# Designing a minibinder for an Aeromonas surface-adhesin E family protein

Target sequence: MTYKSLFIGLLAVFLSGCAGVKQDEPLPKGYSLASSNDSMDTYFVKPDSWFYKGNENVRQLEVVKTLKKEDEVEGHKFIAIKTKYVFDCENKNKYTKIPSGFFDNKYAIGKPVVPFPFSSSRWLFAKDGSSEGVMWDVLCVQLMAEVNAKS

Starting binder: MEELKAMIEKLKEELKDPDNIRLAKISLKYYLAYPEPEEERDTEEYKEKKKEFDELAEEVNRRYEEWKKANQ

Here is the predicted structure of the unmutated complex.
Amino acid sequence: MTYKSLFIGLLAVFLSGCAGVKQDEPLPKGYSLASSNDSMDTYFVKPDSWFYKGNENVRQLEVVKTLKKEDEVEGHKFIAIKTKYVFDCENKNKYTKIPSGFFDNKYAIGKPVVPFPFSSSRWLFAKDGSSEGVMWDVLCVQLMAEVNAKS
Amino acid sequence: MEELKAMIEKLKEELKDPDNIRLAKISLKYYLAYPEPEEERDTEEYKEKKKEFDELAEEVNRRYEEWKKANQ
């Protein structure tokens, strides 16, 4: 079994509202630890709506990366960054990333200390089996199937 | 790979104007937090582009440090 298999299971547990991964400290509501290494911890953050801008065919998930060592940008210290991942469920593996910015707190809550400069997002196509491809499958295929099974 | 190529071109464009060094540093910091998937890092194409990126990152960091000194 690999960390990618554990990662898939963690995401599925997060989407169904169960937390199966042990934590060293309490996490804010809606946060799940997706991975951890020597440089950073990665969290998935449950959005208020899985639908991007109300479109049921476009799903979203926020990802927070918390650095193990504080860093600096534009003279401002930061320890976390946050990015919204957006998935086009009408086209397999199609996704984009919308960065929010750099944060001075562990969980990237509130206003960034350095917002990321505007740029238009490019749509990309994830390779099957990649992290982004797995996220697409979970958010676009598995999430819909789970919702239907519970109705 | 598309994200690495896009960042290379973004940094090259930003470095054309010395007034953009702050923007280039911000772009570099963001990319380093969202690296390419591990599976792609072993290809020869990736290694070649990564070398190009690393050289560009060194230039951004060098110019950024100069900019900081000039604005002390």

All structures and changes in binding described here are computed predictions, not measurements.

## The end of helix 2 and the following loop

Following A33G, the modelled complex is about as stable as with the starting sequence. The edit removes a methyl group from the binder's helix 2. Neither version settles into a reliable placement on the target, so there are no contacts to compare, and the starting sequence remains the working design.

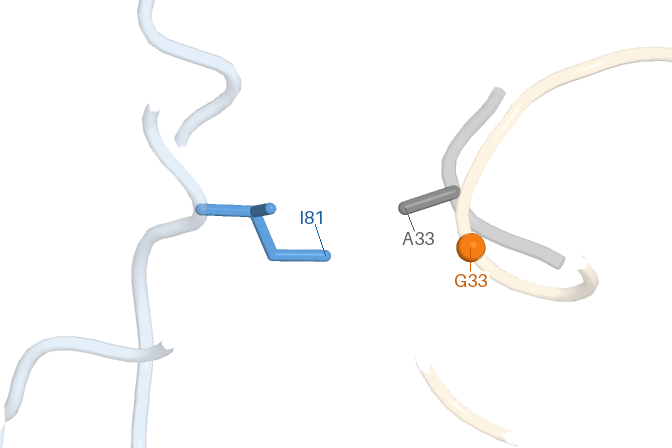
A33G near target Ile81, with the old side chain in gray, the new one in orange and target residues in blue. These views use one predicted model apiece and draw its polar contacts as dashes; the text counts only contacts that most of the models share.

For the Y34T variant, we'd expect binding to be far stronger than the working design's. The binder now docks in a defined way, with Thr34, in the loop after helix 2, resting against target Lys65 and Ile81. A small side chain probably fits where the tyrosine ring could not. This becomes the working design.

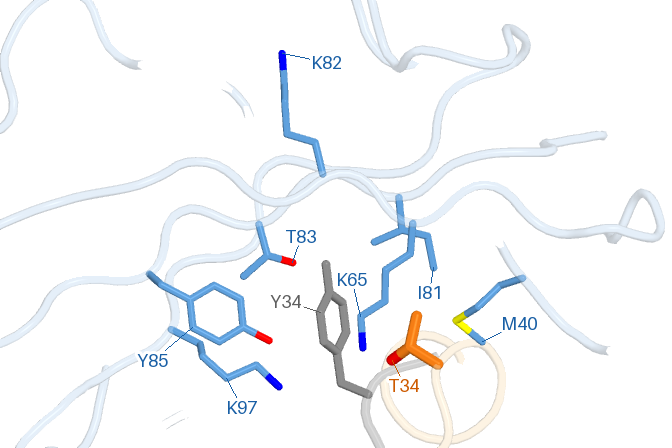
Y34T among target Met40, Lys65, Ile81 and Thr83.

## The face of helix 2 and its neighbors

The E3K + L23Y + Y30F variant is predicted to lose a great deal of affinity. In helix 1, Glu3 has a hydrogen bond to target Tyr95 and a salt bridge to Lys97; Lys3 instead pairs with target Glu132, previously an unfavorable neighbor. In helix 2, Tyr23 keeps the leucine's contact with target Pro117 but loses Ser119. Phe30 still lies against target Ile81, Pro99 and Phe116 but lacks the hydroxyl that bonded to Thr83. Any of these could contribute, and none is kept.

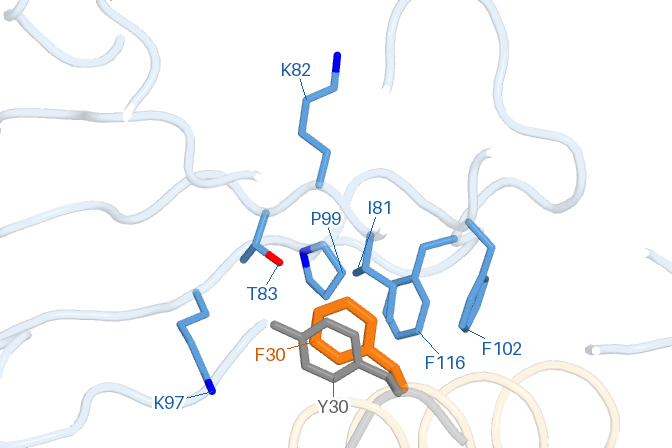
Y30F beside target Ile81, Thr83, Pro99 and Phe116.

Once R22L + I26V + K29I is in the sequence, predicted affinity is much lower, and the binder has no dependable placement. All three positions are in helix 2. In the working design, Arg22 forms a salt bridge with target Glu74, and Ile26 nestles against Glu74, Phe102, Phe116 and Pro117. Lys29 pairs with target Asp71, hydrogen-bonds to the Glu72 backbone and lies along Val73, Phe78 and Phe102. Removing both positive charges beside an acidic stretch is plausibly costly, though the smaller valine may matter too. The edits are dropped.

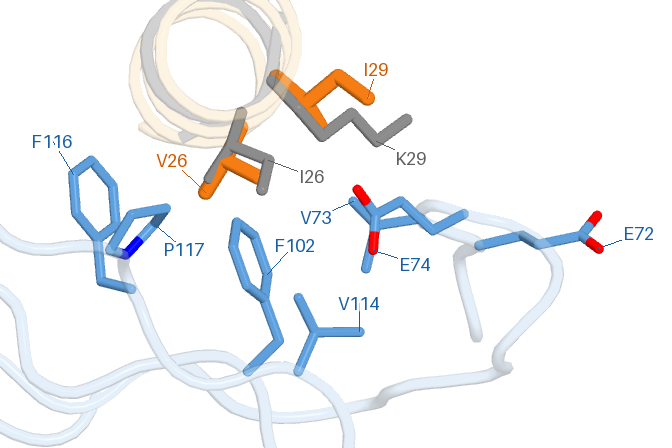
K29I and I26V laid onto the earlier design's pose, near target Val73, Glu74, Phe102 and Phe116.

L23D leaves predicted affinity essentially unaltered. Binder Leu23 touches target Pro117 and Ser119, while aspartate keeps only Pro117. Tolerating a charge suggests that this position lies at the rim of the interface. The working design retains leucine.

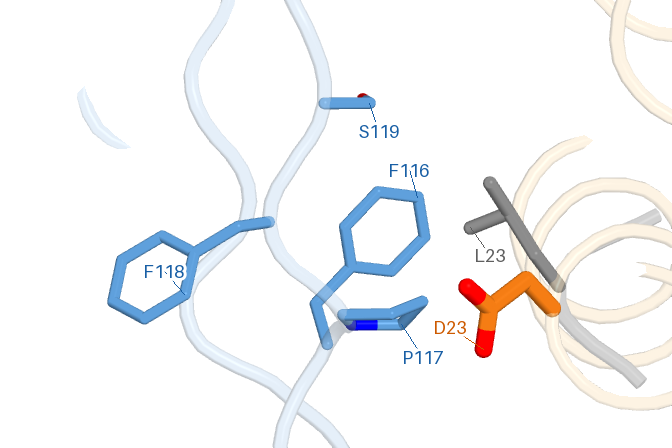
L23D beside target Pro117 and Ser119.

Following E2D + I26N + K29R, the modelled complex is far less stable, with no clear docking arrangement. Binder Glu2, in helix 1, only grazes target Leu124 and Phe125, so the other edits are likelier causes. Asn26 brings a polar amide to the target's Phe102 and Phe116, and Arg29 keeps the lysine's charge but has a bulkier tip. Their effects can't be separated, and all are discarded.

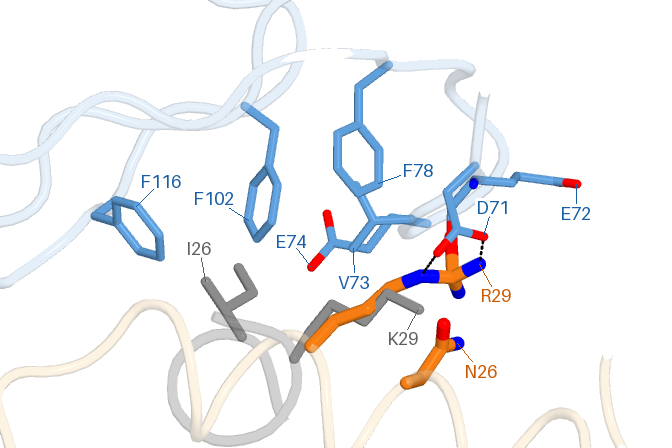
K29R and I26N near target Asp71, Glu74, Phe102 and Phe116.

For the R22H variant, we'd expect much weaker binding than the working design's, and the prediction no longer settles on a placement. Histidine is shorter and mostly neutral, so it probably cannot replace the salt bridge to target Glu74. Binder Arg22 stays.

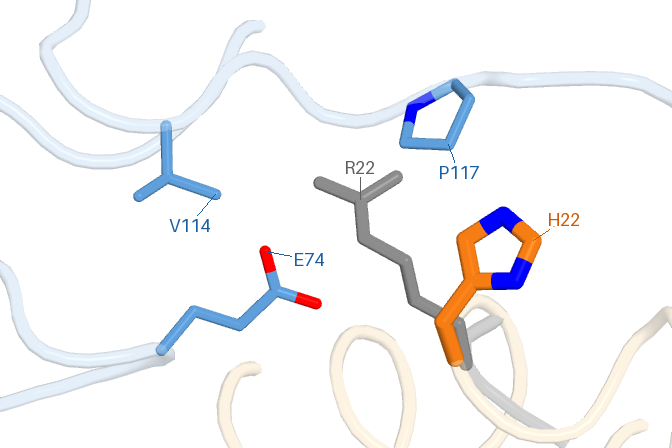
R22H near target Glu74, Val114 and Pro117.

## The loop and the contacts along helix 2

The T34S variant is predicted to keep roughly the working design's affinity. Serine trades the threonine's nonpolar contact with target Lys65 and Ile81 for a hydrogen bond to Lys65. Binder Arg22 also stops resting against target Glu74, though their salt bridge survives. Either small hydroxyl side chain seems to suit this loop position, and threonine is retained.

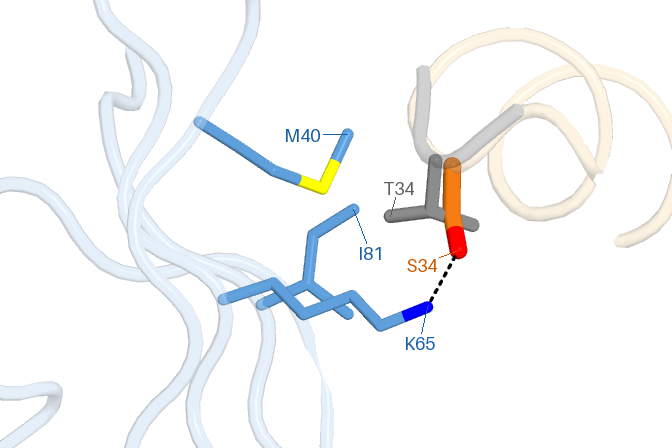
T34S beside target Met40, Lys65 and Ile81.

Once L15M + R22K + E36D is in the sequence, computed affinity falls sharply and the docking becomes uncertain. Binder Leu15, in helix 1, has no lasting target contact. The other edits preserve charge but shorten the binder's reach, from position 22 to target Glu74 and from loop position 36 to its salt-bridge partner, target Lys65. Length may matter at either site, but neither edit is isolated. None carries forward.

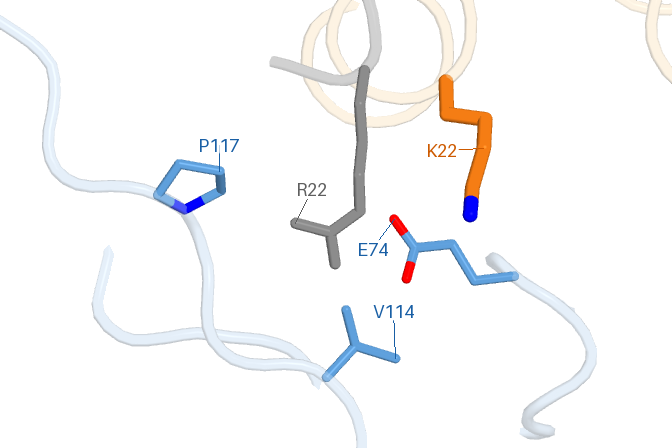
R22K near target Glu74, Val114 and Pro117.

Predicted affinity with T34F is severely compromised. The threonine's fit against target Lys65 and Ile81 gives way to a binder with no defined placement, as with the original tyrosine. Both aromatic rings fare poorly where threonine and serine do well, which points to limited room. Thr34 stays.

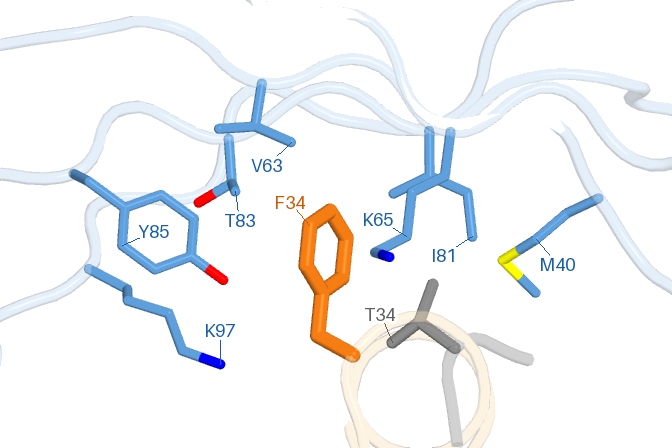
T34F among target Met40, Lys65, Ile81 and Tyr85.

Following I26L, the modelled complex is much less stable and has no reliable arrangement. Leucine matches isoleucine in size and greasiness but branches farther from the backbone. That suggests the surface formed by target Phe102, Phe116 and Pro117 is sensitive to shape, so the working design keeps Ile26.

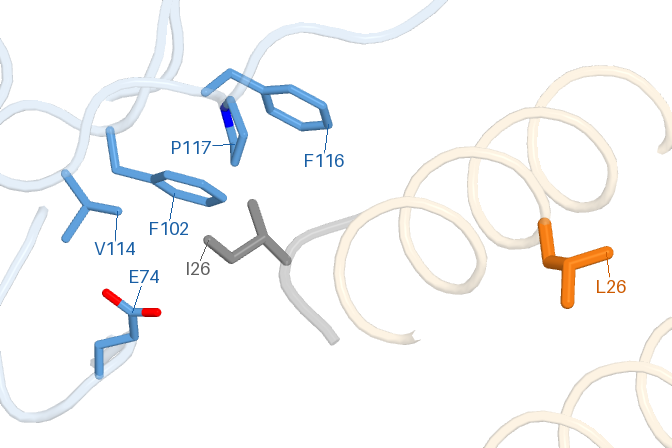
I26L laid onto the earlier design's pose, near target Phe102, Phe116 and Pro117.

For the K29H variant, we'd expect weaker binding than the working design's. Histidine preserves the hydrogen bond to the target's Glu72 backbone and the contacts with Val73 and Phe78, but loses the Asp71 salt bridge and the Phe102 contact. A new salt bridge from binder Glu36 to target Lys97 apparently doesn't compensate. Lys29 is retained.

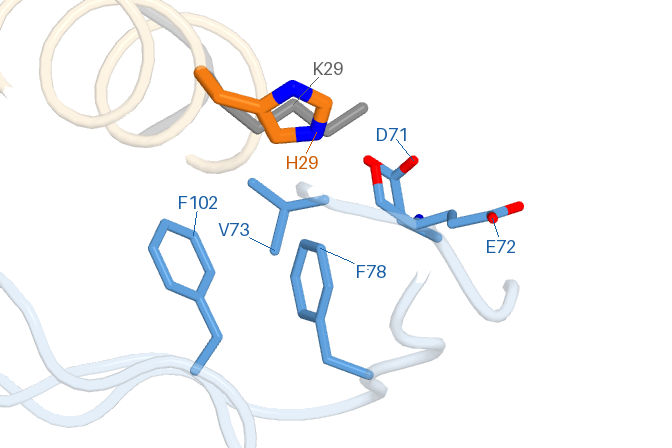
K29H beside target Asp71, Glu72, Val73, Phe78 and Phe102.

The I26K + Y30W + A33S variant is predicted to lose affinity. Lys26 gains a salt bridge to target Glu74 but gives up Phe102 and Pro117. Trp30 still hydrogen-bonds to target Thr83 but loses Ile81, and Ser33 only brushes target Phe78, where alanine sat snugly. Elsewhere, binder Glu3 settles against target Tyr95, while binder Arg22 loosens against Glu74. Reduced hydrophobic contact is a reasonable explanation, though no single edit can be blamed. The set is dropped.

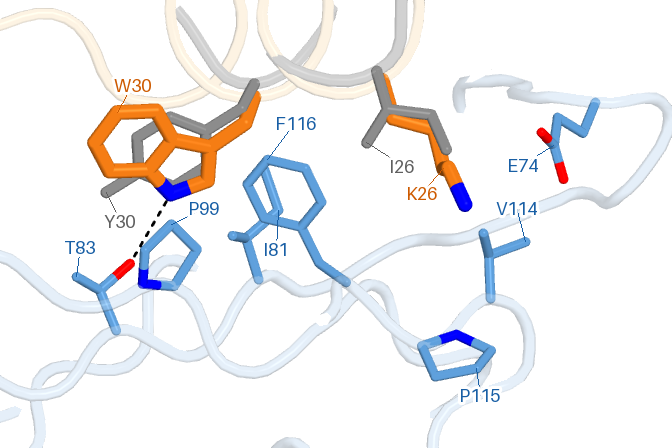
Y30W and I26K near target Glu74, Ile81, Thr83 and Phe116.

## Helix 1 and the middle of helix 2

Once A6L is in the sequence, predicted affinity is lower. In helix 1, Ala6 scarcely reaches target Leu124, whereas leucine contacts both Leu124 and Arg122, and binder Glu9 gains a salt bridge to that arginine. These added contacts don't explain the decline. Alanine stays.

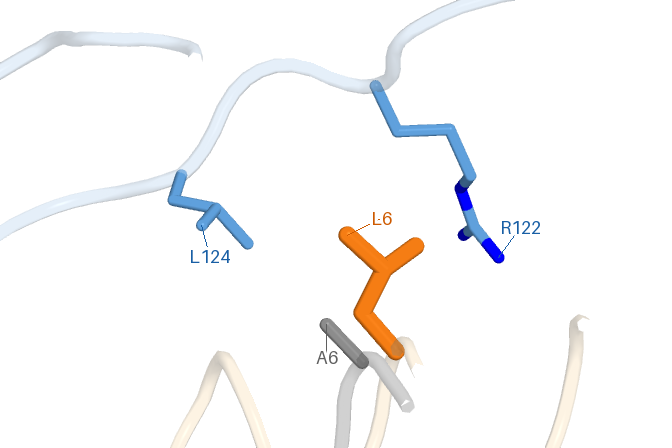
A6L beside target Arg122 and Leu124.

Predicted affinity with E3R + I26M + E40Q is improved. Met26 keeps the isoleucine's partners and also reaches target Val73, perhaps because its flexible, unbranched chain follows the surface well. Arg3 makes no lasting contact, giving up the glutamate's bonds to target Tyr95 and Lys97 but also its repulsion from Glu132. In the loop, Gln40 loses the glutamate's faint contact with target Lys127.

The surrounding interface shifts too. Binder Tyr30 swaps its hydrogen bond to target Thr83 for bonds to the Lys82 and Gly101 backbone. Binder Glu2 and Leu23 gain contact with target Lys127 and Phe116, respectively. Binder Lys10 loses a hydrogen bond to target Ser119, and binder Arg22 holds Glu74 by its salt bridge alone. Met26 is a plausible contributor, but the gain belongs to the set, which becomes the working design.

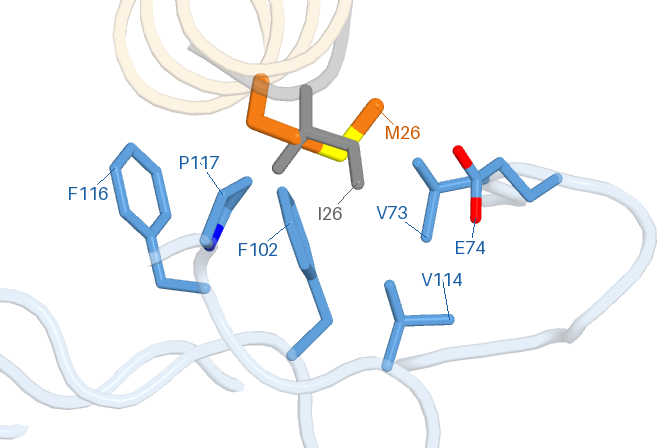
I26M among target Val73, Glu74, Phe102, Phe116 and Pro117.

Following L23D + S27N + Y30D, the modelled complex is far less stable and its arrangement is unresolved. Along helix 2, Leu23 had been touching target Phe116, Pro117 and Ser119, Ser27 only skimming Phe116, and Tyr30 lying among Ile81, Pro99, Gly101, Phe102 and Phe116. Since L23D was tolerated earlier, suspicion falls on the loss of the ring. The edits are not kept.

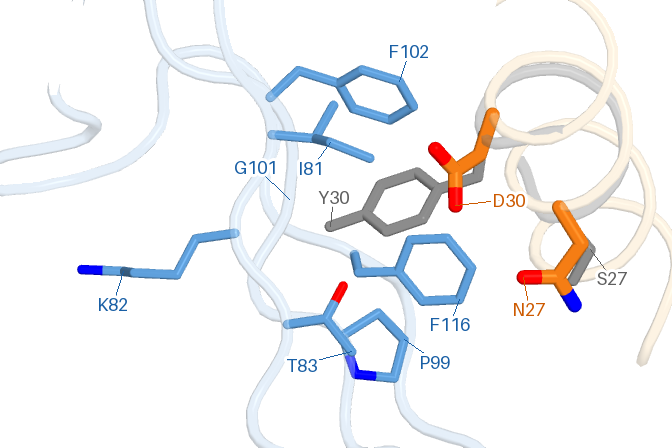
Y30D and S27N laid onto the earlier design's pose, near target Ile81, Pro99, Phe102 and Phe116.

For Y30D alone, we'd expect far weaker binding than the working design's, again without a trustworthy placement. This edit is therefore enough to account for the previous result. Aspartate probably cannot fill the ring's space or reach its backbone partners, and it brings a charge to a largely nonpolar patch. Binder Tyr30 stays.

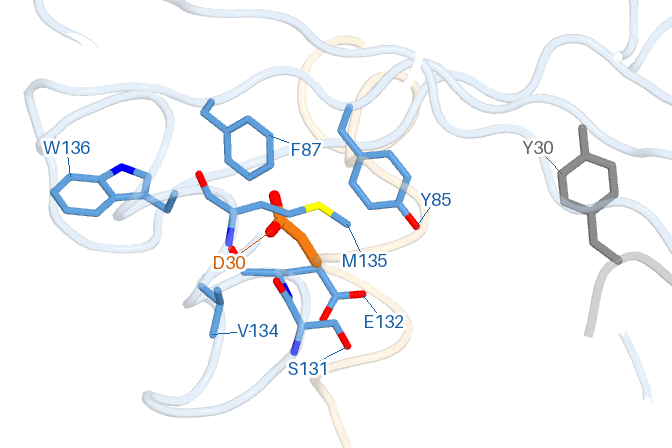
Y30D laid onto the earlier design's pose, with target Tyr85, Phe87, Glu132 and Trp136.

## The ends of the helices

The A33V variant is predicted to keep about the same affinity. At the end of helix 2, valine touches target Leu67 in place of the alanine's Phe78, and binder Glu36 loses its salt bridge to target Lys65. There seems to be room for slightly more bulk, but no benefit, so alanine is retained.

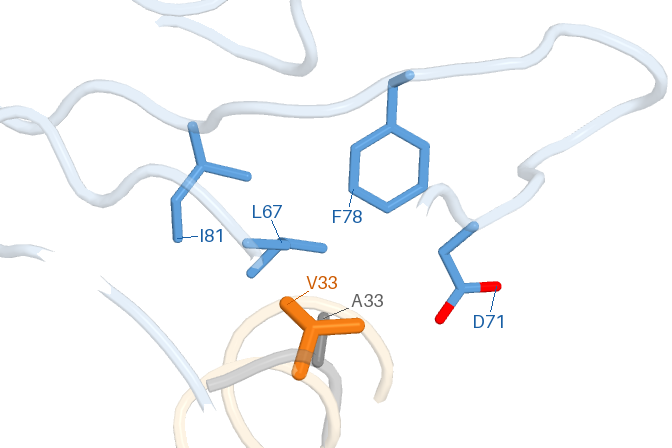
A33V near target Leu67, Asp71, Phe78 and Ile81.

Once M1S is in the sequence, predicted affinity is essentially unchanged. Neither side chain at the binder's N-terminus makes steady contact with the target, and neighboring Glu2 stops resting against target Lys127 at no evident cost. The working design keeps Met1.

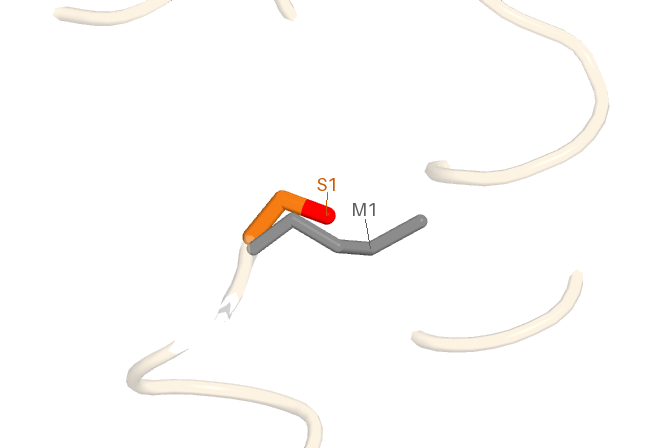
M1S, with no target residue close enough to be drawn.

## What this target wants from a binder

The best design overall carries Y34T and E3R + I26M + E40Q. It has a confidently modelled interface and is predicted to bind far better than the starting sequence.

Final binder: MERLKAMIEKLKEELKDPDNIRLAKMSLKYYLATPEPEEQRDTEEYKEKKKEFDELAEEVNRRYEEWKKANQ

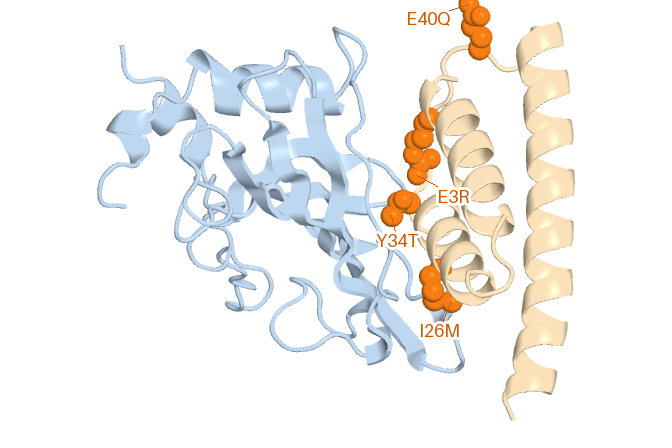
The final complex, with the target in pale blue, the binder in pale orange and side chains that differ from the start as orange spheres.

The predictions favor an interface carried by helix 2 and the following loop. At its center, binder Met26 and Tyr30 cover the hydrophobic surface around target Phe102 and Phe116, with the tyrosine also hydrogen-bonding to the target backbone. Isoleucine serves at position 26, but leucine there and aspartate at 30 are strongly disfavored.

Beside this core, the predictions favor long, positive side chains: binder Arg22 for target Glu74 and binder Lys29 for target Asp71. Histidine is a poor substitute at either. Binder position 34 should be small, threonine or serine, and aromatic rings there are best avoided.

Binder positions 1, 23 and 33 tolerate the single edits tried, and the salt bridge from binder Glu36 to target Lys65 appears dispensable. Extra contacts do not guarantee better predicted binding, as leucine at binder position 6 shows, and even conservative edits in the core can be costly.